The target was the molybdopterin synthase sulfur carrier subunit from a Verrucomicrobiales bacterium: MNNIIKQRKRKFPSVNIKIYYRGQLADLINSTTEEITIDSPISLIDLLNNLAKKKDATVNDFIFDENNNLRKSLLIAVDNNQVIDLSAMTIDRDCEITLFPPIAGG

The starting design was a 93-residue minibinder: GISFRDLQSLLSIVETLQYFLEKGMNVDAEYTVKNLSELFEDSSEDAKKLFSEISKKLLAYSKGKISKEELKKALEKNKKKIEEGMKEIILNQ

Predicted structure:
Amino acid sequence: MNNIIKQRKRKFPSVNIKIYYRGQLADLINSTTEEITIDSPISLIDLLNNLAKKKDATVNDFIFDENNNLRKSLLIAVDNNQVIDLSAMTIDRDCEITLFPPIAGG
Amino acid sequence: GISFRDLQSLLSIVETLQYFLEKGMNVDAEYTVKNLSELFEDSSEDAKKLFSEISKKLLAYSKGKISKEELKKALEKNKKKIEEGMKEIILNQ
């Protein structure tokens, strides 16, 4: 019993990420939340790329512009902090990521 | 007048700011206003004016010139104005 518990504690624990979709983005996805499990650190940009690839083109267009840059109008928070420098943000712990919808573009 | 699309964008902005206040989120007001202002560069003067009213309150709050409660009241007032504008457009279709 104790050896089994020790072996489990030496395994790298999964990191659980909860994505909150706000406003119109929730409607497009038909869900207000999504849970993701990662087994190694990932950049926020890579996480968002992976997320967008799993969704349809309409959702993808809300996150990325035609040049595959994150839309400036998409506001992103990790836990309770707005992300300013997306390239510097790495996800390596349990956290909540909130995507505040891109505003309807012309 | 303000187009329905611009009213939707303004509503989303207000609701996002209300969420930031409810959660006590750390927000960079100048960065946020700059990025959001680009949505209205080709919008009507009325749309730009309403965005400016909201932006000025956010910036004043970030500078300590108005309280959290004053910002909350301003956001709720602007939300009601936006919703009334949307209702008027729907009723006239």

The site centred on the target's strand residues Leu75 and Phe100 and the loops around them. The binder's first helix lay against both residues and target Ile103, its connecting loop hydrogen-bonded to the target's Asn80–Gln82 stretch, and its second helix met target Lys72, Ser73 and Ile84. All structures and binding outcomes here were predicted by computer, and none was measured.

## Variant 1: Leu36→Val

For Leu36→Val, in the second helix, the predicted verdict was an equivalent binder. Leucine had rested against target Ser73, while the shorter valine only grazed Ser73 and Leu75. The looser fit apparently cost little, and the starting design remained the running best.

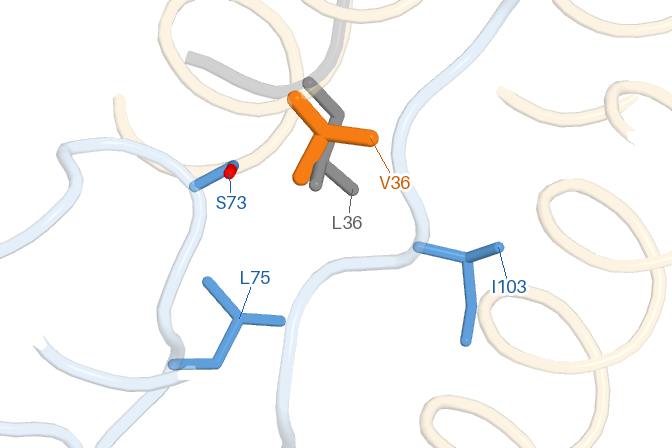
Leu36→Val near target Ser73, Leu75 and Ile103, with the old side chain gray, the new one orange and target residues blue. Only one of the repeated predictions is pictured each time, with dashes for its possible hydrogen bonds; the text follows the consensus of the predictions, so the two can differ.

## Variant 2: Glu38→Val

The Glu38→Val form was predicted to grip the target more tightly. This second-helix position exchanged a salt bridge with target Lys72 for packing against it, and binder Leu36 gained contact with target Leu75. Exposed salt bridges often contribute little, so a nonpolar group beside lysine's hydrocarbon stem may have been worth more. The mutation was carried forward.

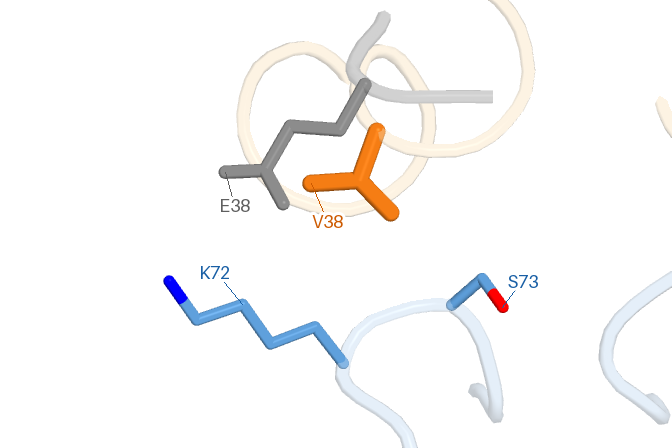
Glu38→Val beside target Lys72 and Ser73.

## Variant 3: Val38→Thr

The Val38→Thr variant was expected to associate less readily than the running best. Threonine resembles valine in shape, yet it made no lasting contact with target Lys72. Replacing a methyl with a hydroxyl probably spoiled a nonpolar contact, and Val38 stayed.

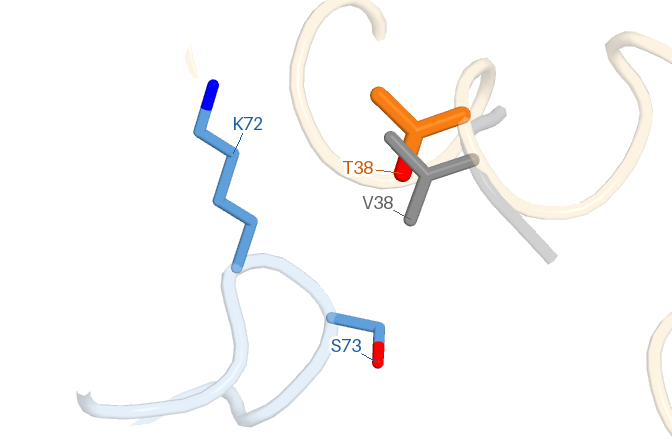
Val38→Thr beside target Lys72 and Ser73.

## Variant 4: Leu36→Asn

When Leu36→Asn went into the binder, predicted affinity fell sharply. Asparagine only brushed target Ser73 and Leu75, where leucine had nestled. Binder Ser9 also lost its packing with target Ile103, as did binder Phe20 with target Leu75. Since the smaller valine had been tolerated, polarity seemed a likelier cause than size.

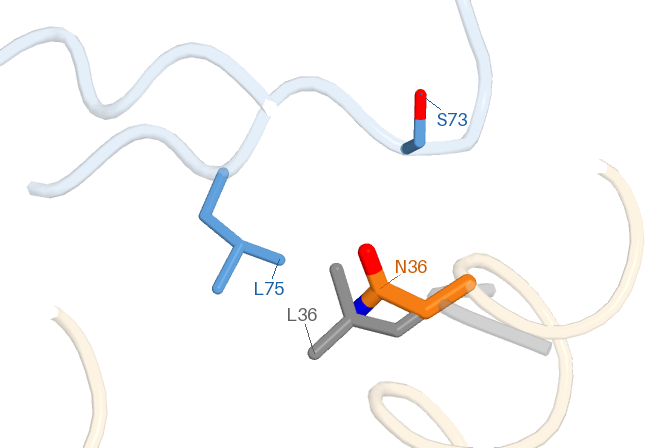
Leu36→Asn near target Ser73 and Leu75.

## Variant 5: Arg5→Leu and Phe20→Lys

For Arg5→Leu with Phe20→Lys, both in the first helix, the computed verdict was a severely impaired binder. Arg5 had only skimmed target Ala104 and Gly105, whereas Phe20 had sat against target Leu75 and Phe100. The variant could not be placed reliably on the target. A charge on that hydrophobic patch was the more plausible culprit, but neither mutation was tested alone.

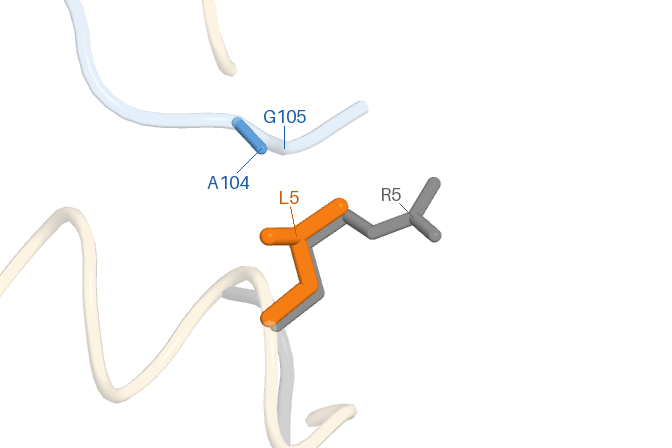
Arg5→Leu near target Ala104 and Gly105, with the variant superimposed on the earlier design's pose.

## Variant 6: Lys34→Asn

The Lys34→Asn form gripped the target more tightly in the prediction and became the running best. Lysine at this second-helix position had made no consistent target contact, and asparagine scarcely reached target Lys72. Elsewhere, binder Gly24 gained a backbone hydrogen bond to target Asn80, while binder Ser9 lost packing with target Ile103. Removing a positive charge near Lys72 may have eased repulsion, though the direct contacts explained little.

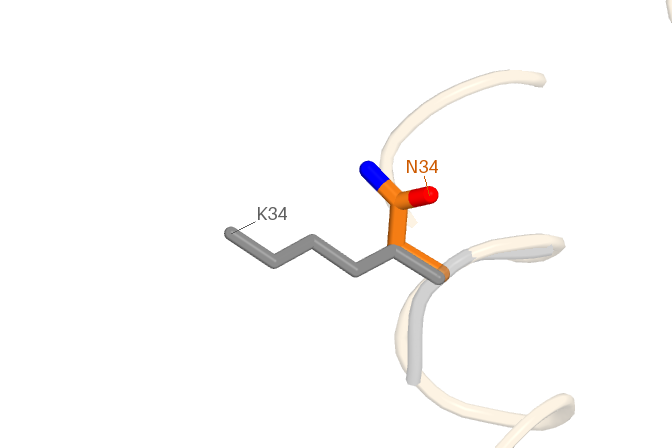
Lys34→Asn, with no target residue near enough to be drawn.

## Variant 7: Arg5→Tyr and Val38→Thr

The variant carrying Arg5→Tyr and Val38→Thr was predicted to associate less readily than the running best. Tyrosine lay against target Ile103, Gly105 and Gly106, replacing arginine's hydrogen bond to the backbone of target Ala104, while threonine hardly met target Lys72. Binder Ser12 gained contacts with target Pro102, but the binder's loop lost some with target Asn80 and Asn81. The result agreed with threonine's earlier showing and left tyrosine's own effect unknown.

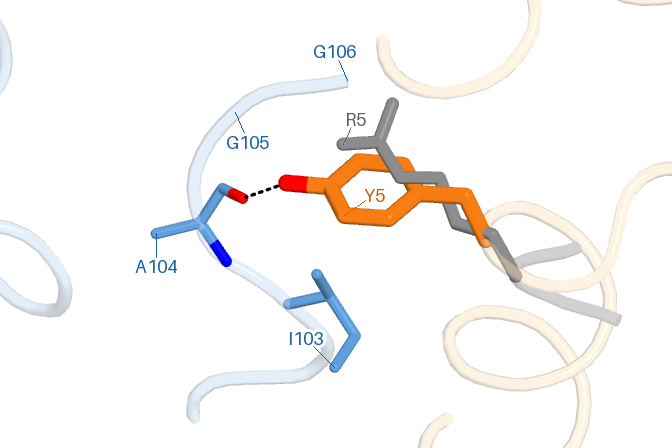
Arg5→Tyr beside target Ile103, Ala104, Gly105 and Gly106.

## Variant 8: Leu39→Phe

With Leu39→Phe in the second helix, modelled affinity dropped steeply. Leucine had touched target Ser73 and Pro102, and phenylalanine touched Ser73 and Ile103. Contacts shifted along the first helix, and the binder's loop lost a hydrogen bond to target Asn80 and packing with Asn81. The bulkier ring may have nudged the whole binder out of position.

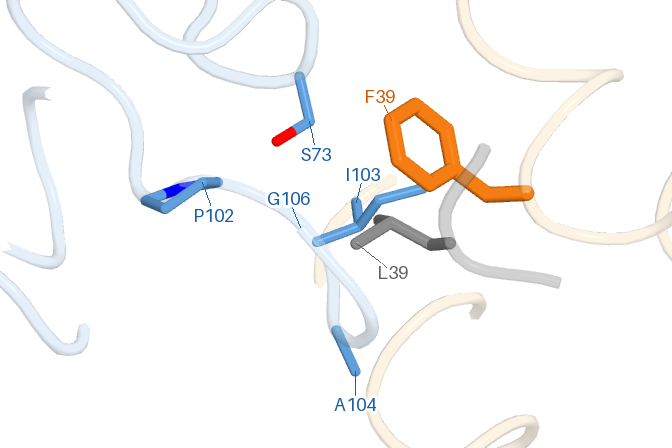
Leu39→Phe among target Ser73, Pro102, Ile103, Ala104 and Gly106.

## Variant 9: Gly24→Asp and Asp28→Ser

For the loop mutations Gly24→Asp and Asp28→Ser, the predicted verdict was an improved binder, and both were carried forward. Position 24 kept its backbone hydrogen bond to target Asn80, and position 28 kept its own to target Gln82, along with packing against Ile84. Binder Val27 gained contact with target Gln82, while binder Ser9 and Tyr31 lost hydrogen bonds to the target's backbone. These changes did not clearly explain the gain, and neither mutation could be credited alone.

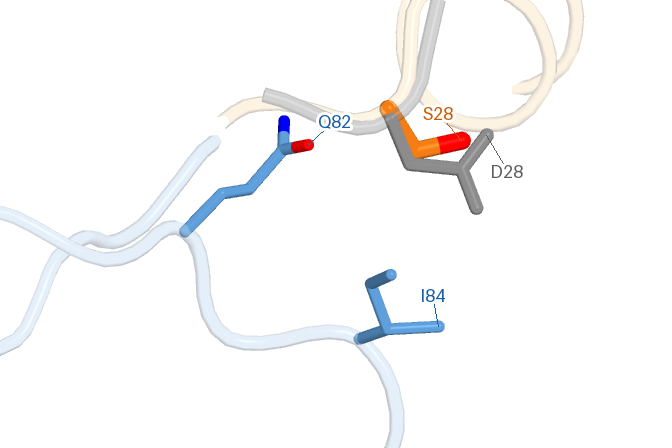
Asp28→Ser beside target Gln82 and Ile84.

## Variant 10: Ser28→Ala

The Ser28→Ala form was predicted to hold the target far less tightly. The backbone hydrogen bond to target Gln82 survived, but contact with target Ile84 disappeared, and binder Val27 and Tyr31 no longer leaned on Gln82. New contacts from binder Arg5 and Met25 did not compensate. Serine's hydroxyl may have helped shape the loop, as the earlier aspartate's polar side chain could also have done.

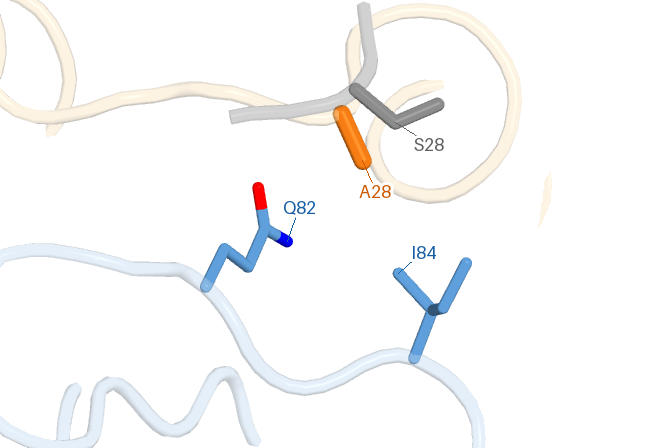
Ser28→Ala beside target Gln82 and Ile84.

## Variant 11: Asp24→Glu

The Asp24→Glu variant was expected to associate about as readily as the running best, so Asp24 stayed. Both residues bonded to target Asn80 through their own backbone, which probably made the length of the acidic side chain unimportant.

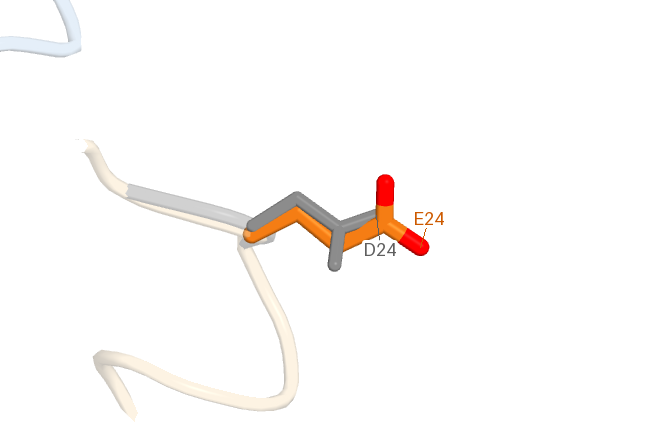
Asp24→Glu, with no target residue close enough to appear.

## Variant 12: Thr16→Ile

When Thr16→Ile went into the first helix, predicted affinity roughly held, and the mutation was not kept. Both β-branched side chains rested on target Phe100, suggesting that this contact neither needed the hydroxyl nor profited from extra hydrocarbon.

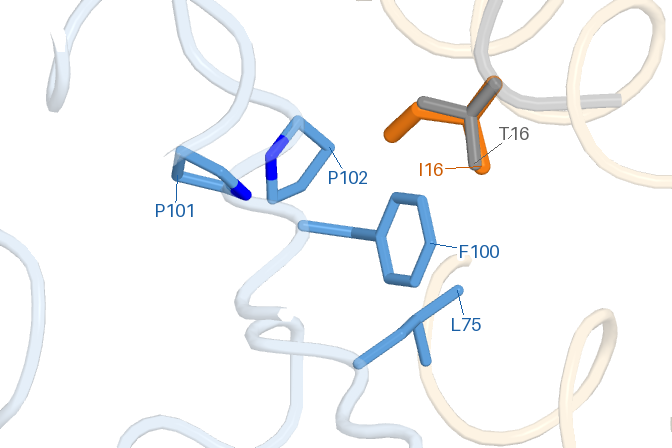
Thr16→Ile near target Leu75, Phe100, Pro101 and Pro102.

## Variant 13: Thr32→Arg

For Thr32→Arg, in the second helix, the computed verdict was a greatly impaired binder. Threonine had hydrogen-bonded to target Gln82, and with arginine no dependable bound arrangement emerged. The long, charged side chain probably could not fit where the small polar one had been.

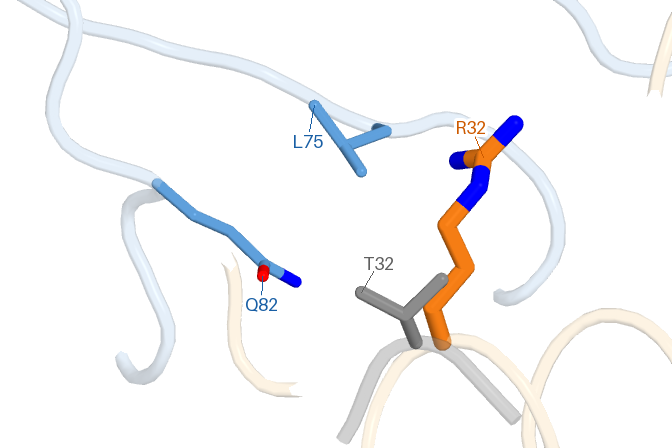
Thr32→Arg near target Leu75 and Gln82.

## Variant 14: Met25→Leu and Tyr31→Glu

The form with Met25→Leu and Tyr31→Glu had a much weaker predicted grip. In the loop, leucine preserved methionine's contacts with target Asn80 and Phe100. In the second helix, glutamate kept tyrosine's contact with target Ile84 but lost Gln82. Hydrogen bonds to target Asn80 and Lys72 also vanished, despite new packing around target Pro102 and Ile103. Exchanging a broad ring for a charge seemed the likelier cause, although it was not isolated.

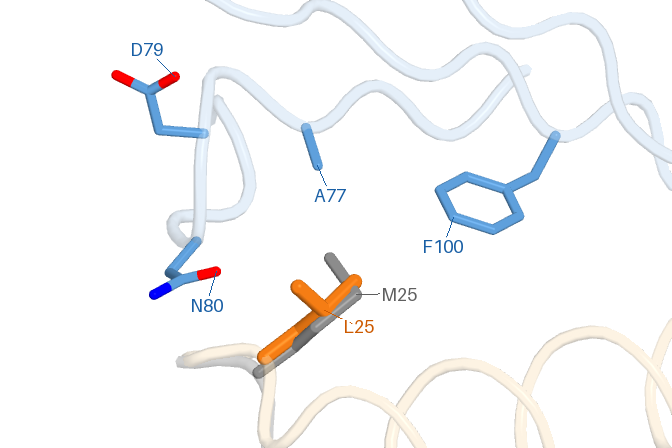
Met25→Leu among target Ala77, Asp79, Asn80 and Phe100.

## Variant 15: Tyr31→Asn and Asn35→Phe

The variant combining Tyr31→Asn and Asn35→Phe was modelled as associating far less readily than the running best. Position 31 again kept target Ile84 and lost Gln82. Asn35 had lain against target Lys72 and hydrogen-bonded to its backbone, whereas phenylalanine met target Leu75 instead. Binder Leu36 lost target Ser73 and binder Val38 lost Lys72, suggesting that the pair had unseated the second helix.

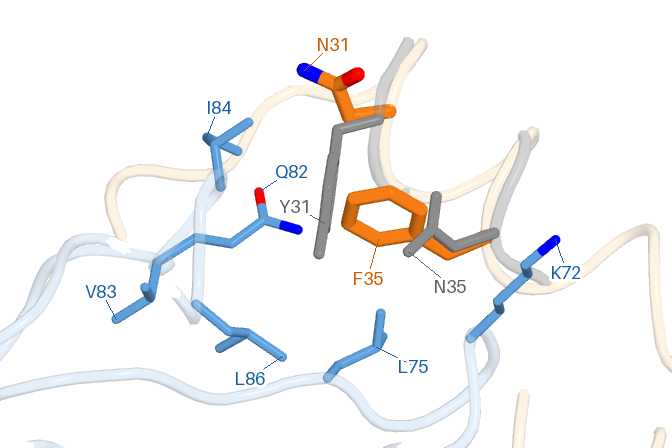
Asn35→Phe and Tyr31→Asn near target Lys72, Leu75, Gln82 and Ile84.

## Variant 16: Met25→Phe and Val27→Ile

With Met25→Phe and Val27→Ile in the loop, computed affinity stayed about level, and neither was kept. Phenylalanine added target Ala77 and Thr98 to methionine's contacts, and isoleucine touched target Gln82 as valine had. The backbone hydrogen bond to target Asn80 passed from binder Asp24 to Lys23. There appeared to be room for larger hydrophobic residues, but no net reward.

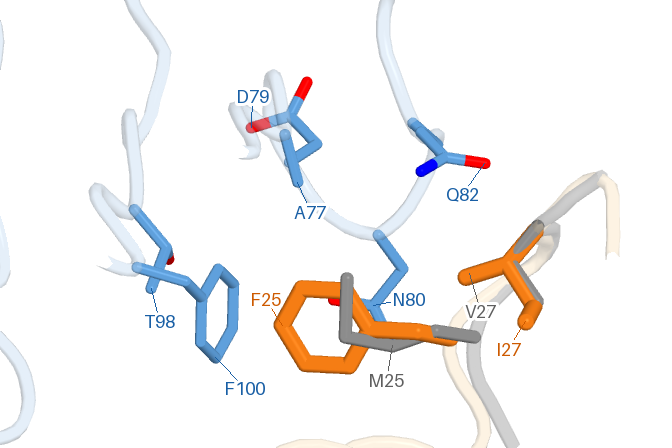
Met25→Phe and Val27→Ile near target Ala77, Asn80, Gln82, Thr98 and Phe100.

## Variant 17: Ser9→Pro and Thr32→Val

For Ser9→Pro with Thr32→Val, the predicted verdict was a much poorer binder. Proline kept serine's contact with target Ile103, but valine lost threonine's hydrogen bond to target Gln82 and only grazed Leu75. Binder Phe20 and Met25 also came away from target Leu75 and Phe100, respectively. Proline may have distorted the first helix, the missing hydroxyl may have released the second, or both.

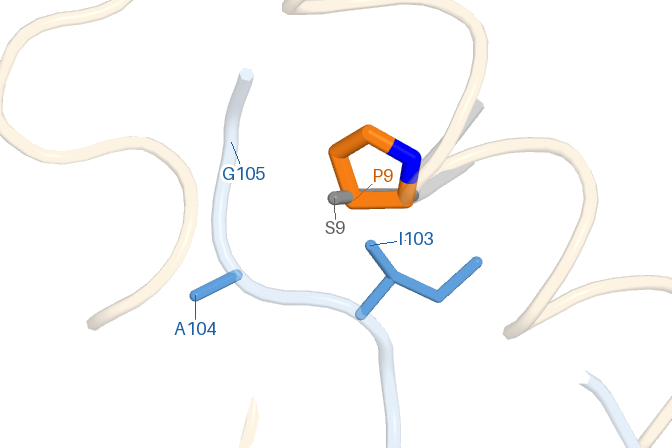
Ser9→Pro beside target Ile103, Ala104 and Gly105.

## The overall best design

Variant 9 was the overall best, with far better predicted binding than the starting design. It carried Gly24→Asp, Asp28→Ser, Lys34→Asn and Glu38→Val.

Its sequence was: GISFRDLQSLLSIVETLQYFLEKDMNVSAEYTVNNLSVLFEDSSEDAKKLFSEISKKLLAYSKGKISKEELKKALEKNKKKIEEGMKEIILNQ

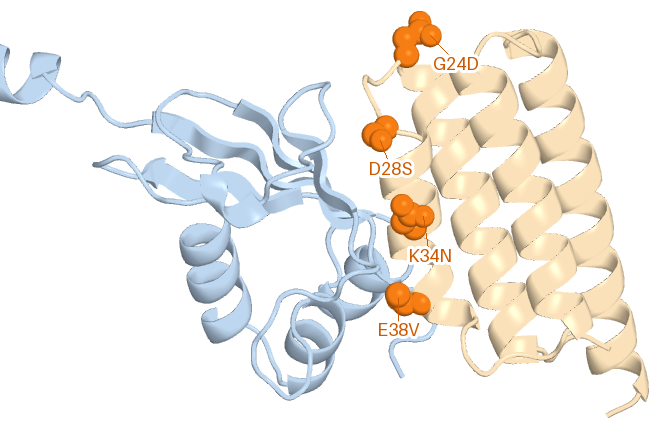
The final complex, with the target pale blue, the binder pale orange and the side chains that differ from the start as orange spheres.

## What this target wants from a binder

The predictions favored hydrophobic cover over target Leu75 and Phe100, supplied by binder Tyr19, Phe20, Met25 and Leu36, with threonine or isoleucine at position 16. Beside that patch, they favored a loop whose backbone, at binder positions 24, 26 and 28, hydrogen-bonded to target Asn80 and Gln82. Serine was strongly preferred to alanine at 28, while either acidic residue served at 24.

On the binder's second helix, the favored arrangement had a small hydrogen-bonding Thr32 facing target Gln82, an aromatic Tyr31 over target Gln82 and Ile84, and Leu39 against target Ser73. Around target Lys72, it had a polar Asn35, a nonpolar Val38 and neutral asparagine in place of lysine at 34.

The predictions argued against asparagine at binder position 36, threonine at 38, arginine at 32 and phenylalanine at 39. Lysine at 20, proline at 9, valine at 32 and replacements of Tyr31 or Asn35 were also suspect, though tested only in pairs. Extra contacts alone were a poor guide, since several variants gained packing around target Pro102 or Ile103 while losing contacts at the binder's loop, and all of those were predicted to bind more weakly.